The target is a Nudix hydrolase domain-containing protein, or possibly one domain of it: MQKYPEPIVGVFIINSKGELFLTKSRRWTDHFVVPGGHIELGEKIEDALRREVREETGLKIENPIFICMWEFINESGFWEKKHMLFLNYLAKATSEKVTLNDEAQSYVWVTPREAVRLPLEKYTKLTLEEYILKKPLVKRYTRPTT

The starting design is a minibinder of 91 residues: MSALEEAKEAALELLALASFAKGTDKLEEIKELIKEALKKVDEAGDPDLKELRKQLAEVLKEISEENFDEKRRRGAIVAAKIFNVARKKIQ

Predicted complex (target, then binder):
Amino acid sequence: MQKYPEPIVGVFIINSKGELFLTKSRRWTDHFVVPGGHIELGEKIEDALRREVREETGLKIENPIFICMWEFINESGFWEKKHMLFLNYLAKATSEKVTLNDEAQSYVWVTPREAVRLPLEKYTKLTLEEYILKKPLVKRYTRPTT
Amino acid sequence: MSALEEAKEAALELLALASFAKGTDKLEEIKELIKEALKKVDEAGDPDLKELRKQLAEVLKEISEENFDEKRRRGAIVAAKIFNVARKKIQ
């Protein structure tokens, strides 16, 4: 029985080609999401970001930047009723090999333009559309360096 | 557009539909997208897609109303792999 809202980090990981890392999860009713999970008691947010990404994907990240927060209150689209606070971060991938744990069925590296054509989880989609595609600061992470 | 770029695009379309299709009402559309993806993969002729091409063809052969949920999910997984191989080679 849930007693308090739960803080959840989510990481929009961008590679050197400007592609976004997405996973497909049964917990999110077969929608594409970004890696993430609970902040553990006593854990700094940045450590939670790196831990969740490594555990779920094997990827290493650097330079996380906070994007936005969403409030999720017992909405459809998750496998159980939950009150969650989604803390979304943008980060750069510093490794390439992907090794998924059992939480994800598959992954893709997609440009932001390709990503909007996939069945995205609601708040993943809103973050992509409102903050990643539209904001100049976030634009530096999504453009190829070449 | 190159043949490999067309294969990537066909895989993306298949991935999008097969990932979320909930009922057998999408069975024929998924089969048509699989056929299109196989065609574009064949035209690309990339040896790194050979095994994935075989796996996708098996999904097309096996998918039916009785096994729809299992096979559409398998099709989506193979489509994601084709997409990832192709996008890496294009750039």

The binder meets the target mainly through its first and fourth helices. The site spans the target's strand from Ser106 to Val110, helical Glu114 and Arg117 with neighboring Leu118 and Pro119, and a charged area including Glu19, Lys24, Arg26 and Asp30. All structures and binding outcomes here are computed, and none has been measured. Each mutant is made from the running best and compared with it, and every replaced residue is the binder's.

What happens with alanine in place of Glu9, which forms a salt bridge from the first helix to the target's Arg117? Predicted affinity falls sharply, and no reliable pose emerges. Alanine has no charge, so Arg117 is probably left without an acidic partner.

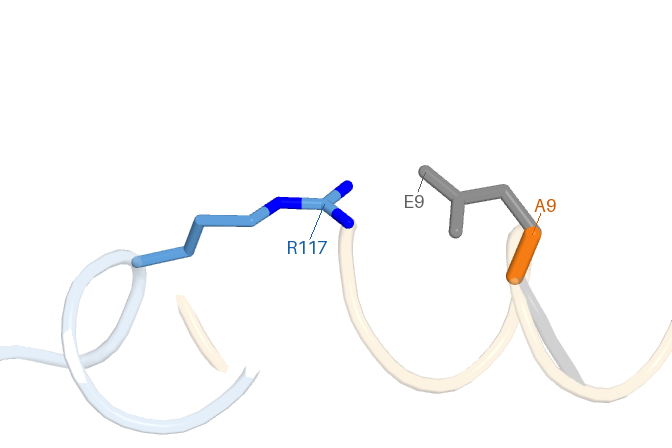
Alanine in place of Glu9, overlaid on the earlier pose near Arg117, with the old side chain gray, the new one orange and the target blue. Each close-up shows one of several predicted models, with close polar atoms joined by dashes; some don't hold up in repeat predictions, and the text doesn't count them.

How does the binder fare with glutamine in place of Ala16 and leucine in place of Ile77? Ala16 grazes the target's Arg117, Leu118 and Pro119, while Ile77, on the fourth helix, brushes its Gln105 and Ser106. The pair is predicted to weaken binding greatly, leaving the pose uncertain. Glutamine may crowd its neighbors, but neither replacement can be singled out.

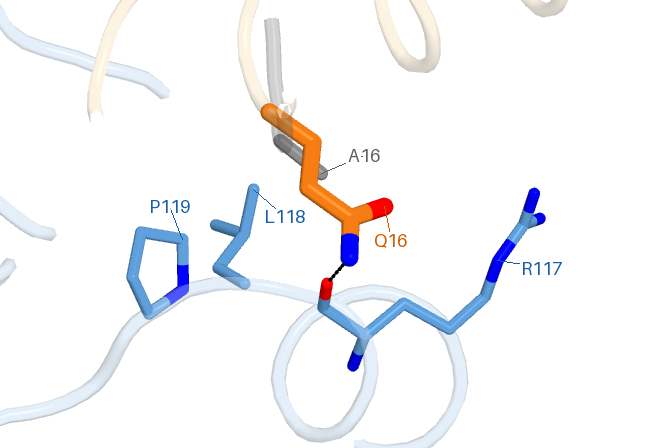
Glutamine in place of Ala16, beside the target's Arg117, Leu118 and Pro119.

What does methionine do in place of Arg73? This fourth-helix arginine pairs with the target's Asp30 and lies against the like-charged Arg26. The calculation strongly disfavors the mutant and cannot place it with confidence. A nonpolar side chain may be a poor match for such polar surroundings.

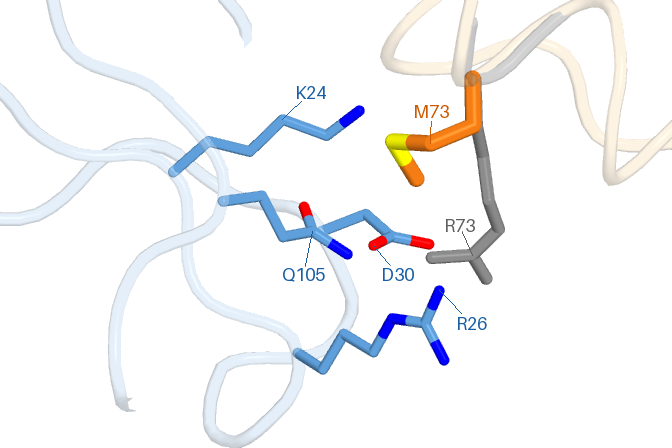
Methionine in place of Arg73, overlaid on the earlier pose near the target's Lys24, Arg26, Asp30 and Gln105.

And leucine in place of Phe20, which rests on the target's His31 and Pro119 from the first helix? Predicted binding is much weaker. Leucine keeps both partners, but the binder's Ser19 leaves the target's Lys24, and its Glu9 nears the target's like-charged Glu114. The helix may sit differently, though these shifts hardly explain so large a loss.

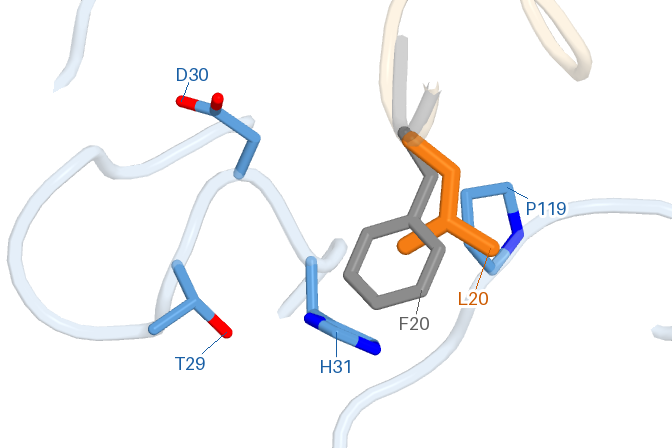
Leucine in place of Phe20, with the target's Thr29, Asp30, His31 and Pro119.

What about tyrosine in place of Arg73, the partner of the target's Asp30? Predicted affinity is about the same, and arginine stays. Tyrosine hydrogen-bonds to the target's Lys24 and Gln105 and lies against both, as well as Arg26 and Asp30. These contacts may offset the lost salt bridge and new like-charge encounters, of the binder's Asp69 with Asp30 and its Arg72 with Arg26.

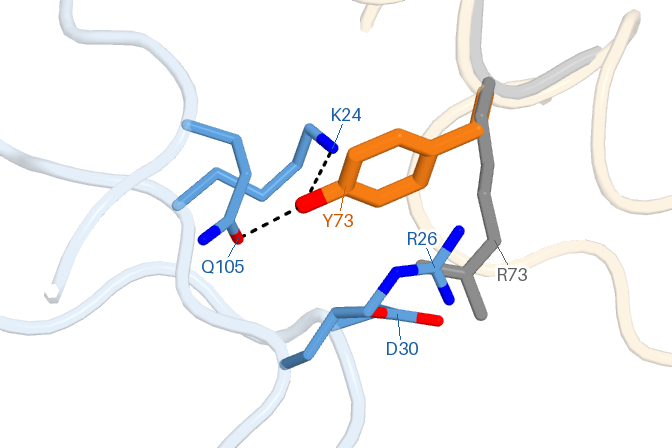
Tyrosine in place of Arg73, among the target's Lys24, Arg26, Asp30 and Gln105.

How does isoleucine fare in place of Asn84? From the fourth helix, this asparagine hydrogen-bonds to the backbone of the target's Tyr107 and Trp109. The replacement is predicted to destabilize the complex severely, and no dependable pose remains. A hydrocarbon side chain presumably leaves those backbone groups unsatisfied.

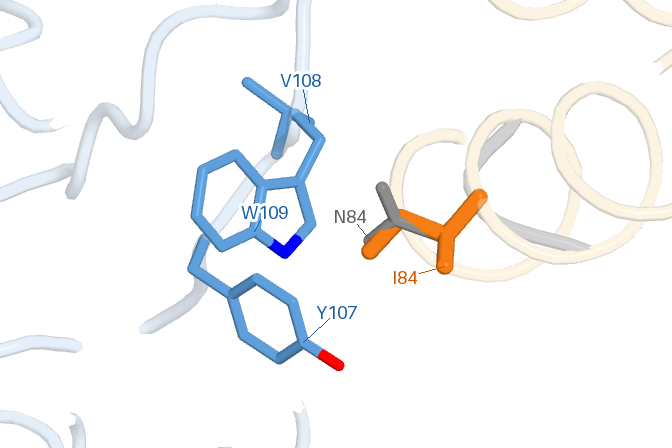
Isoleucine in place of Asn84, overlaid on the earlier pose near the target's Tyr107, Val108 and Trp109.

What follows from glutamate in place of Ile77, which only skims the target's Gln105 and Ser106? Predicted affinity rises, and this mutant becomes the running best. Glutamate merely grazes Gln105, and the binder's Ser19 loses touch with the target's Lys24, so contacts do not explain the gain. A polar residue may simply suit the edge of the interface.

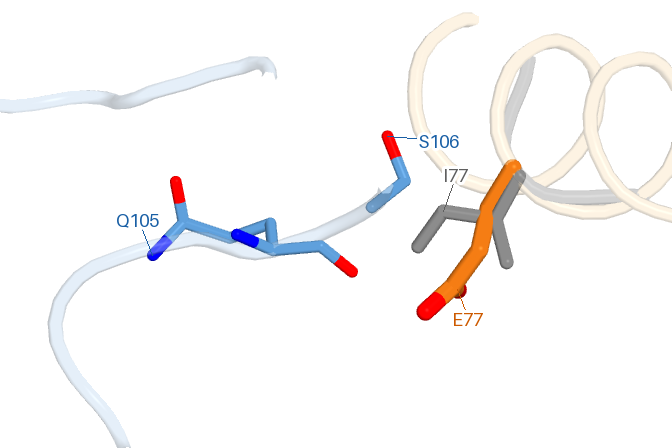
Glutamate in place of Ile77, near the target's Gln105 and Ser106.

What if the charge is reversed, with lysine in place of Glu77, just within reach of the target's Gln105? Predicted binding is essentially unchanged, so glutamate remains. Lysine makes the same glancing contact, suggesting that the sign of the charge matters little here.

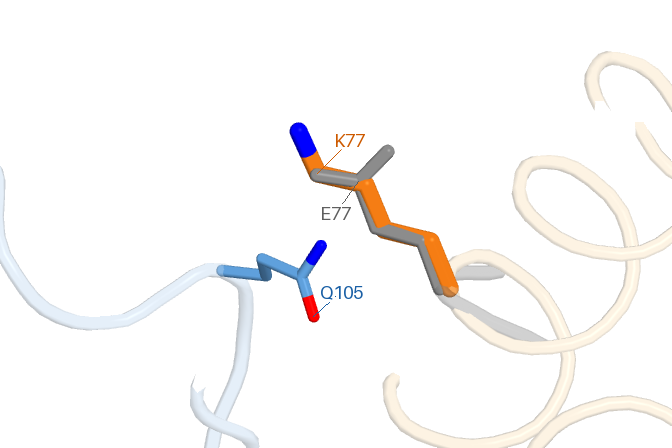
Lysine in place of Glu77, near the target's Gln105.

What comes of isoleucine in place of Phe83, whose ring reaches from the fourth helix to the target's Val108, Val110 and Glu114? The replacement is predicted to strengthen binding and is carried forward. Isoleucine retains only Val108, but the binder's Leu15 and Ala80 now meet that valine too, and its Ser19 reaches the target's Phe32. The binder's Arg87 also escapes a like-charge encounter with the target's Lys17. The smaller side chain probably lets both helices settle closer.

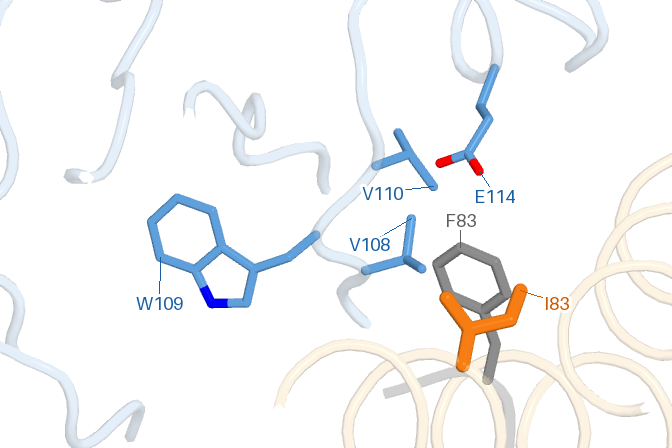
Isoleucine in place of Phe83, with the target's Val108, Trp109, Val110 and Glu114.

What is the effect of arginine in place of Lys35, on the second helix and without any lasting target contact? The calculation shows no real preference, and lysine stays. Arginine finds no partner either, and probably just preserves a positive charge away from the interface.

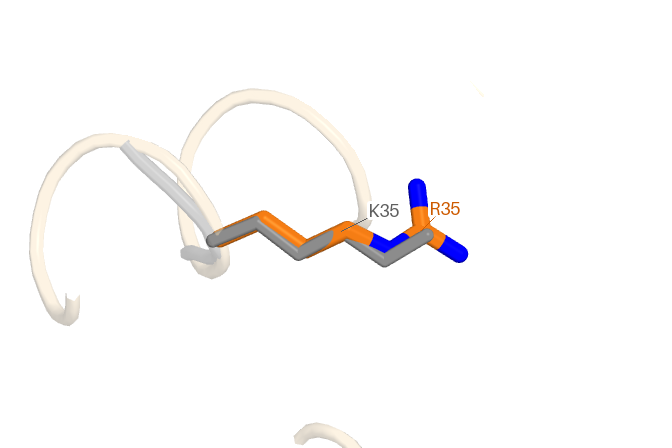
Arginine in place of Lys35, with no target residue close enough to draw.

And leucine in place of Lys22? This loop residue paired with the target's Asp30 in the starting design but has no stable contact in the running best. Predicted affinity falls steeply, with no trustworthy pose. Contacts do not account for this, although lysine might support the loop's shape or attract Asp30 from a distance.

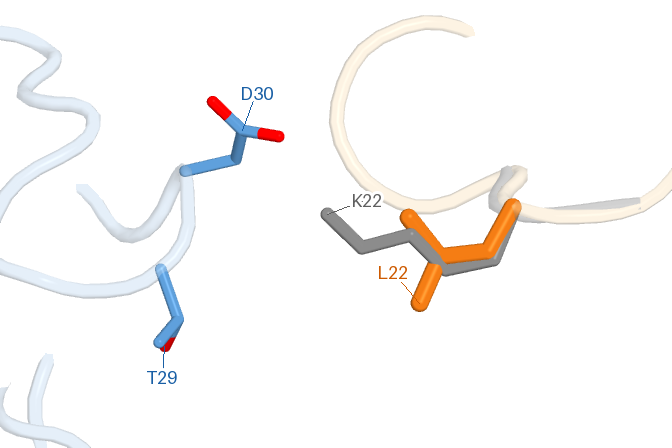
Leucine in place of Lys22, overlaid on the earlier pose near the target's Thr29 and Asp30.

What happens with alanine in place of Glu9 and phenylalanine in place of Asn84? The old residues hold the target's Arg117 and the backbone of its Tyr107 and Trp109, respectively. The mutant is heavily disfavored by the calculation, and its pose is unresolved. Alanine alone was already costly, so phenylalanine's share is unknown.

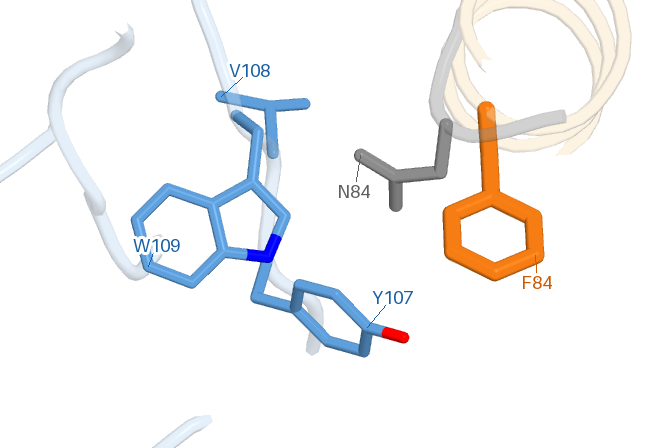
Phenylalanine in place of Asn84, beside the target's Tyr107, Val108 and Trp109.

How about tyrosine in place of Ala80 with glutamine in place of Arg87, both on the fourth helix? Ala80 sits against the target's Val108, while Arg87 forms a salt bridge to its Glu19, lies on Trp109 and makes a backbone hydrogen bond with Lys17. Predicted binding is far weaker, and the calculation settles on no firm pose. Crowding by tyrosine, loss of the salt bridge, or both could be responsible.

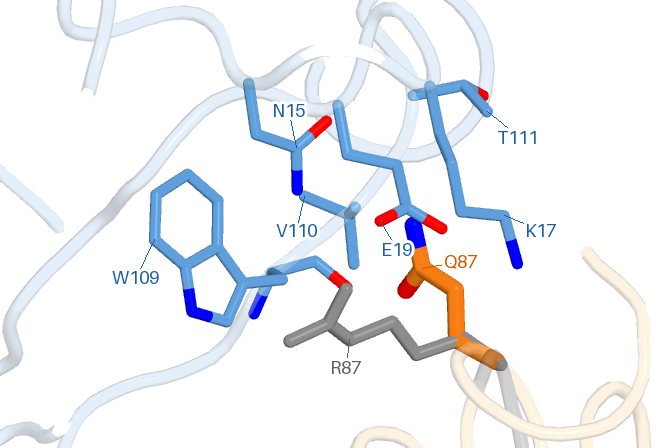
Glutamine in place of Arg87, overlaid on the earlier pose near target residues including Lys17, Glu19 and Trp109.

What does valine do in place of Asn84, which bonds to the target's strand backbone and touches its Tyr107 and Val108? It is predicted to weaken binding drastically, again without a credible pose. Valine is close to asparagine in size, which points to the missing amide as the likely cause.

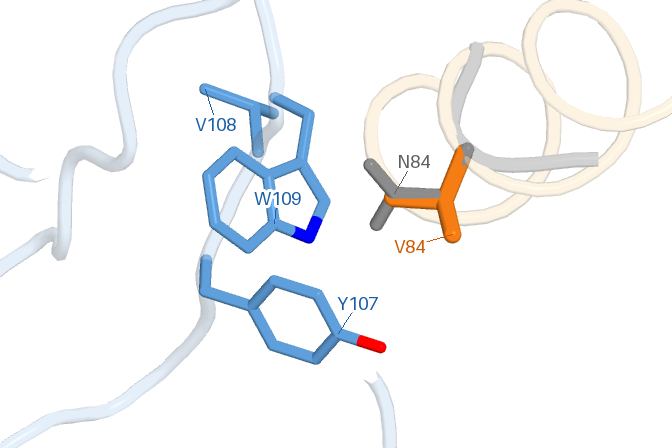
Valine in place of Asn84, beside the target's Tyr107, Val108 and Trp109.

What results from glutamine in place of Leu12 and valine in place of Glu77? Leu12 nestles from the first helix against the target's Glu114, Arg117 and Leu118, whereas Glu77 just brushes its Gln105 and Ser106. The pair is predicted to destabilize the complex greatly, and no clear pose is found. Losing leucine's nonpolar packing is a plausible cause, but valine may contribute.

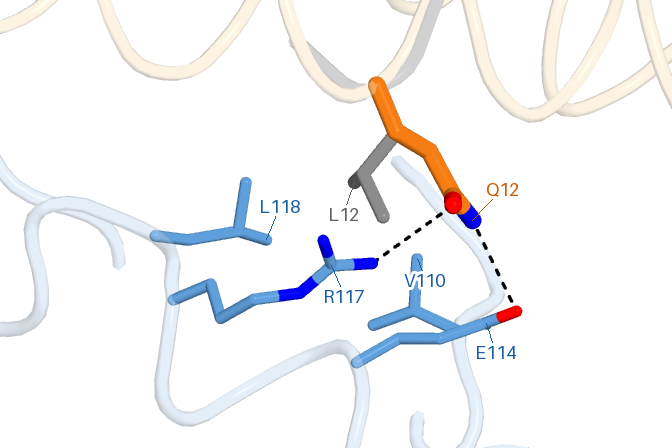
Glutamine in place of Leu12, with the target's Val110, Glu114, Arg117 and Leu118.

How does phenylalanine fare in place of Arg87, which engages the target's Lys17, Glu19 and Trp109? Predicted affinity falls a long way, and the binder's placement is uncertain. A ring could lie on tryptophan but cannot balance Glu19's charge, so the salt bridge probably matters.

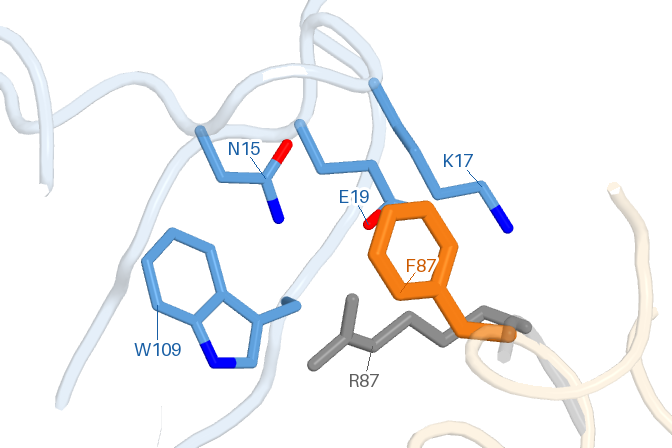
Phenylalanine in place of Arg87, overlaid on the earlier pose near the target's Asn15, Lys17, Glu19 and Trp109.

What about aspartate in place of Glu9, the partner of the target's Arg117, with valine in place of Ala16, which skims its Arg117, Leu118 and Pro119? Predicted binding hardly changes, and neither is kept. Aspartate loses the bridge and lies near the target's acidic Glu114, but the binder's Glu13 takes over Arg117, which valine also touches. The binder's Phe20 gains the target's Leu118, while Leu12 leaves Arg117 and Leu118, and Leu15 leaves Phe32. Gains and losses appear to cancel.

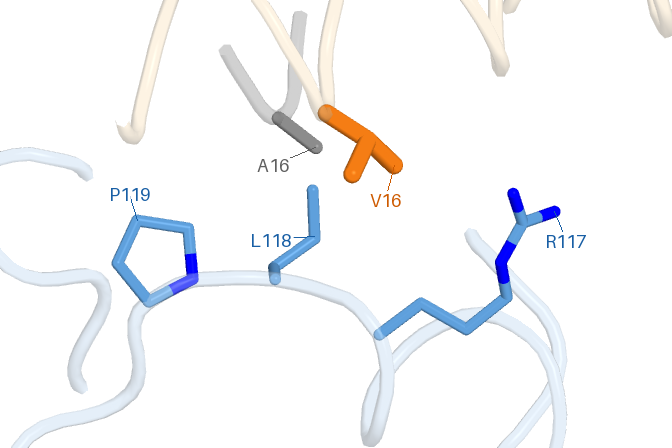
Valine in place of Ala16, beside the target's Arg117, Leu118 and Pro119.

What happens with methionine in place of Glu6 and alanine in place of Phe20? Glu6, on the first helix, has no persistent target contact, and Phe20 leans on the target's His31 and Pro119. Predicted binding is stronger, and both are carried forward. Methionine stays clear of the target, and alanine retains only Pro119. The binder's Ser19 trades the target's Phe32 for a hydrogen bond to Lys24, and its Arg72 no longer crowds that lysine. Alanine may allow a fit that leucine did not, but its effect cannot be separated from methionine's.

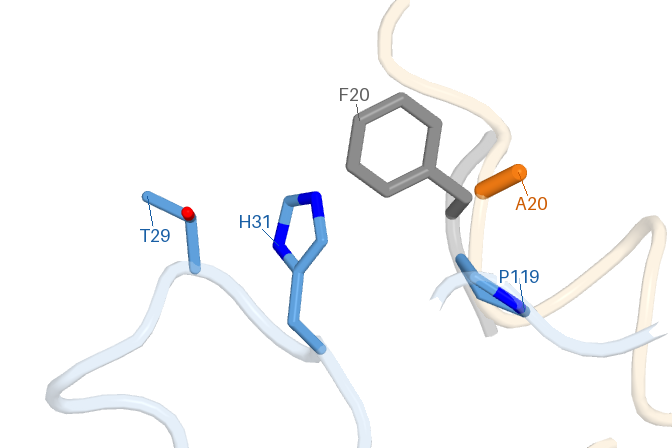
Alanine in place of Phe20, with the target's Thr29, His31 and Pro119.

This mutant is the best overall, carrying Met6, Ala20, Glu77 and Ile83. It has a confidently modelled interface and much stronger predicted binding than the start.

Its sequence is: MSALEMAKEAALELLALASAAKGTDKLEEIKELIKEALKKVDEAGDPDLKELRKQLAEVLKEISEENFDEKRRRGAEVAAKIINVARKKIQ

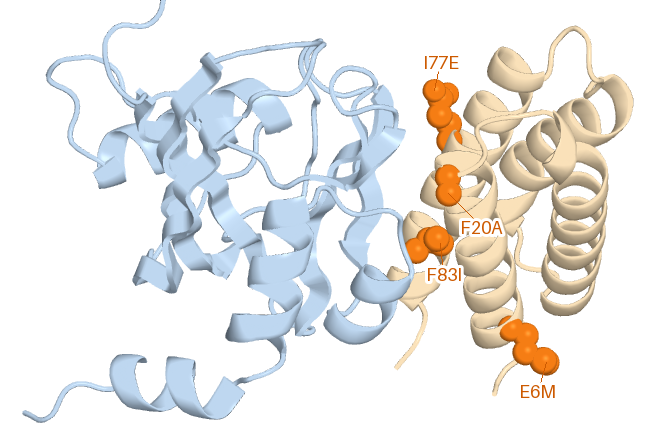
The final complex, with the target pale blue, the binder pale orange and the side chains that differ from the start as orange spheres.

Against this target, the predictions favor a compact nonpolar center flanked by specific polar contacts. The binder's Leu12, Leu15 and Ala16 cover the target's Leu118, and isoleucine is preferred to phenylalanine at position 83, over the target's Val108. Alanine at 20 is favored, at least alongside Met6.

Around that center, the predictions favor an amide at binder position 84 for the target's strand backbone, arginine at 87 for its Glu19, and an acid at 9 or nearby for its Arg117. The binder's Lys8 pairs with the target's Glu114, and Arg72 and Arg73 with its Asp30, though tyrosine serves about equally at 73. Position 77 accepts either charge. The replacements to avoid, by these calculations, are alanine at 9, leucine at 20 or 22, methionine at 73, and nonpolar side chains at 84 or 87.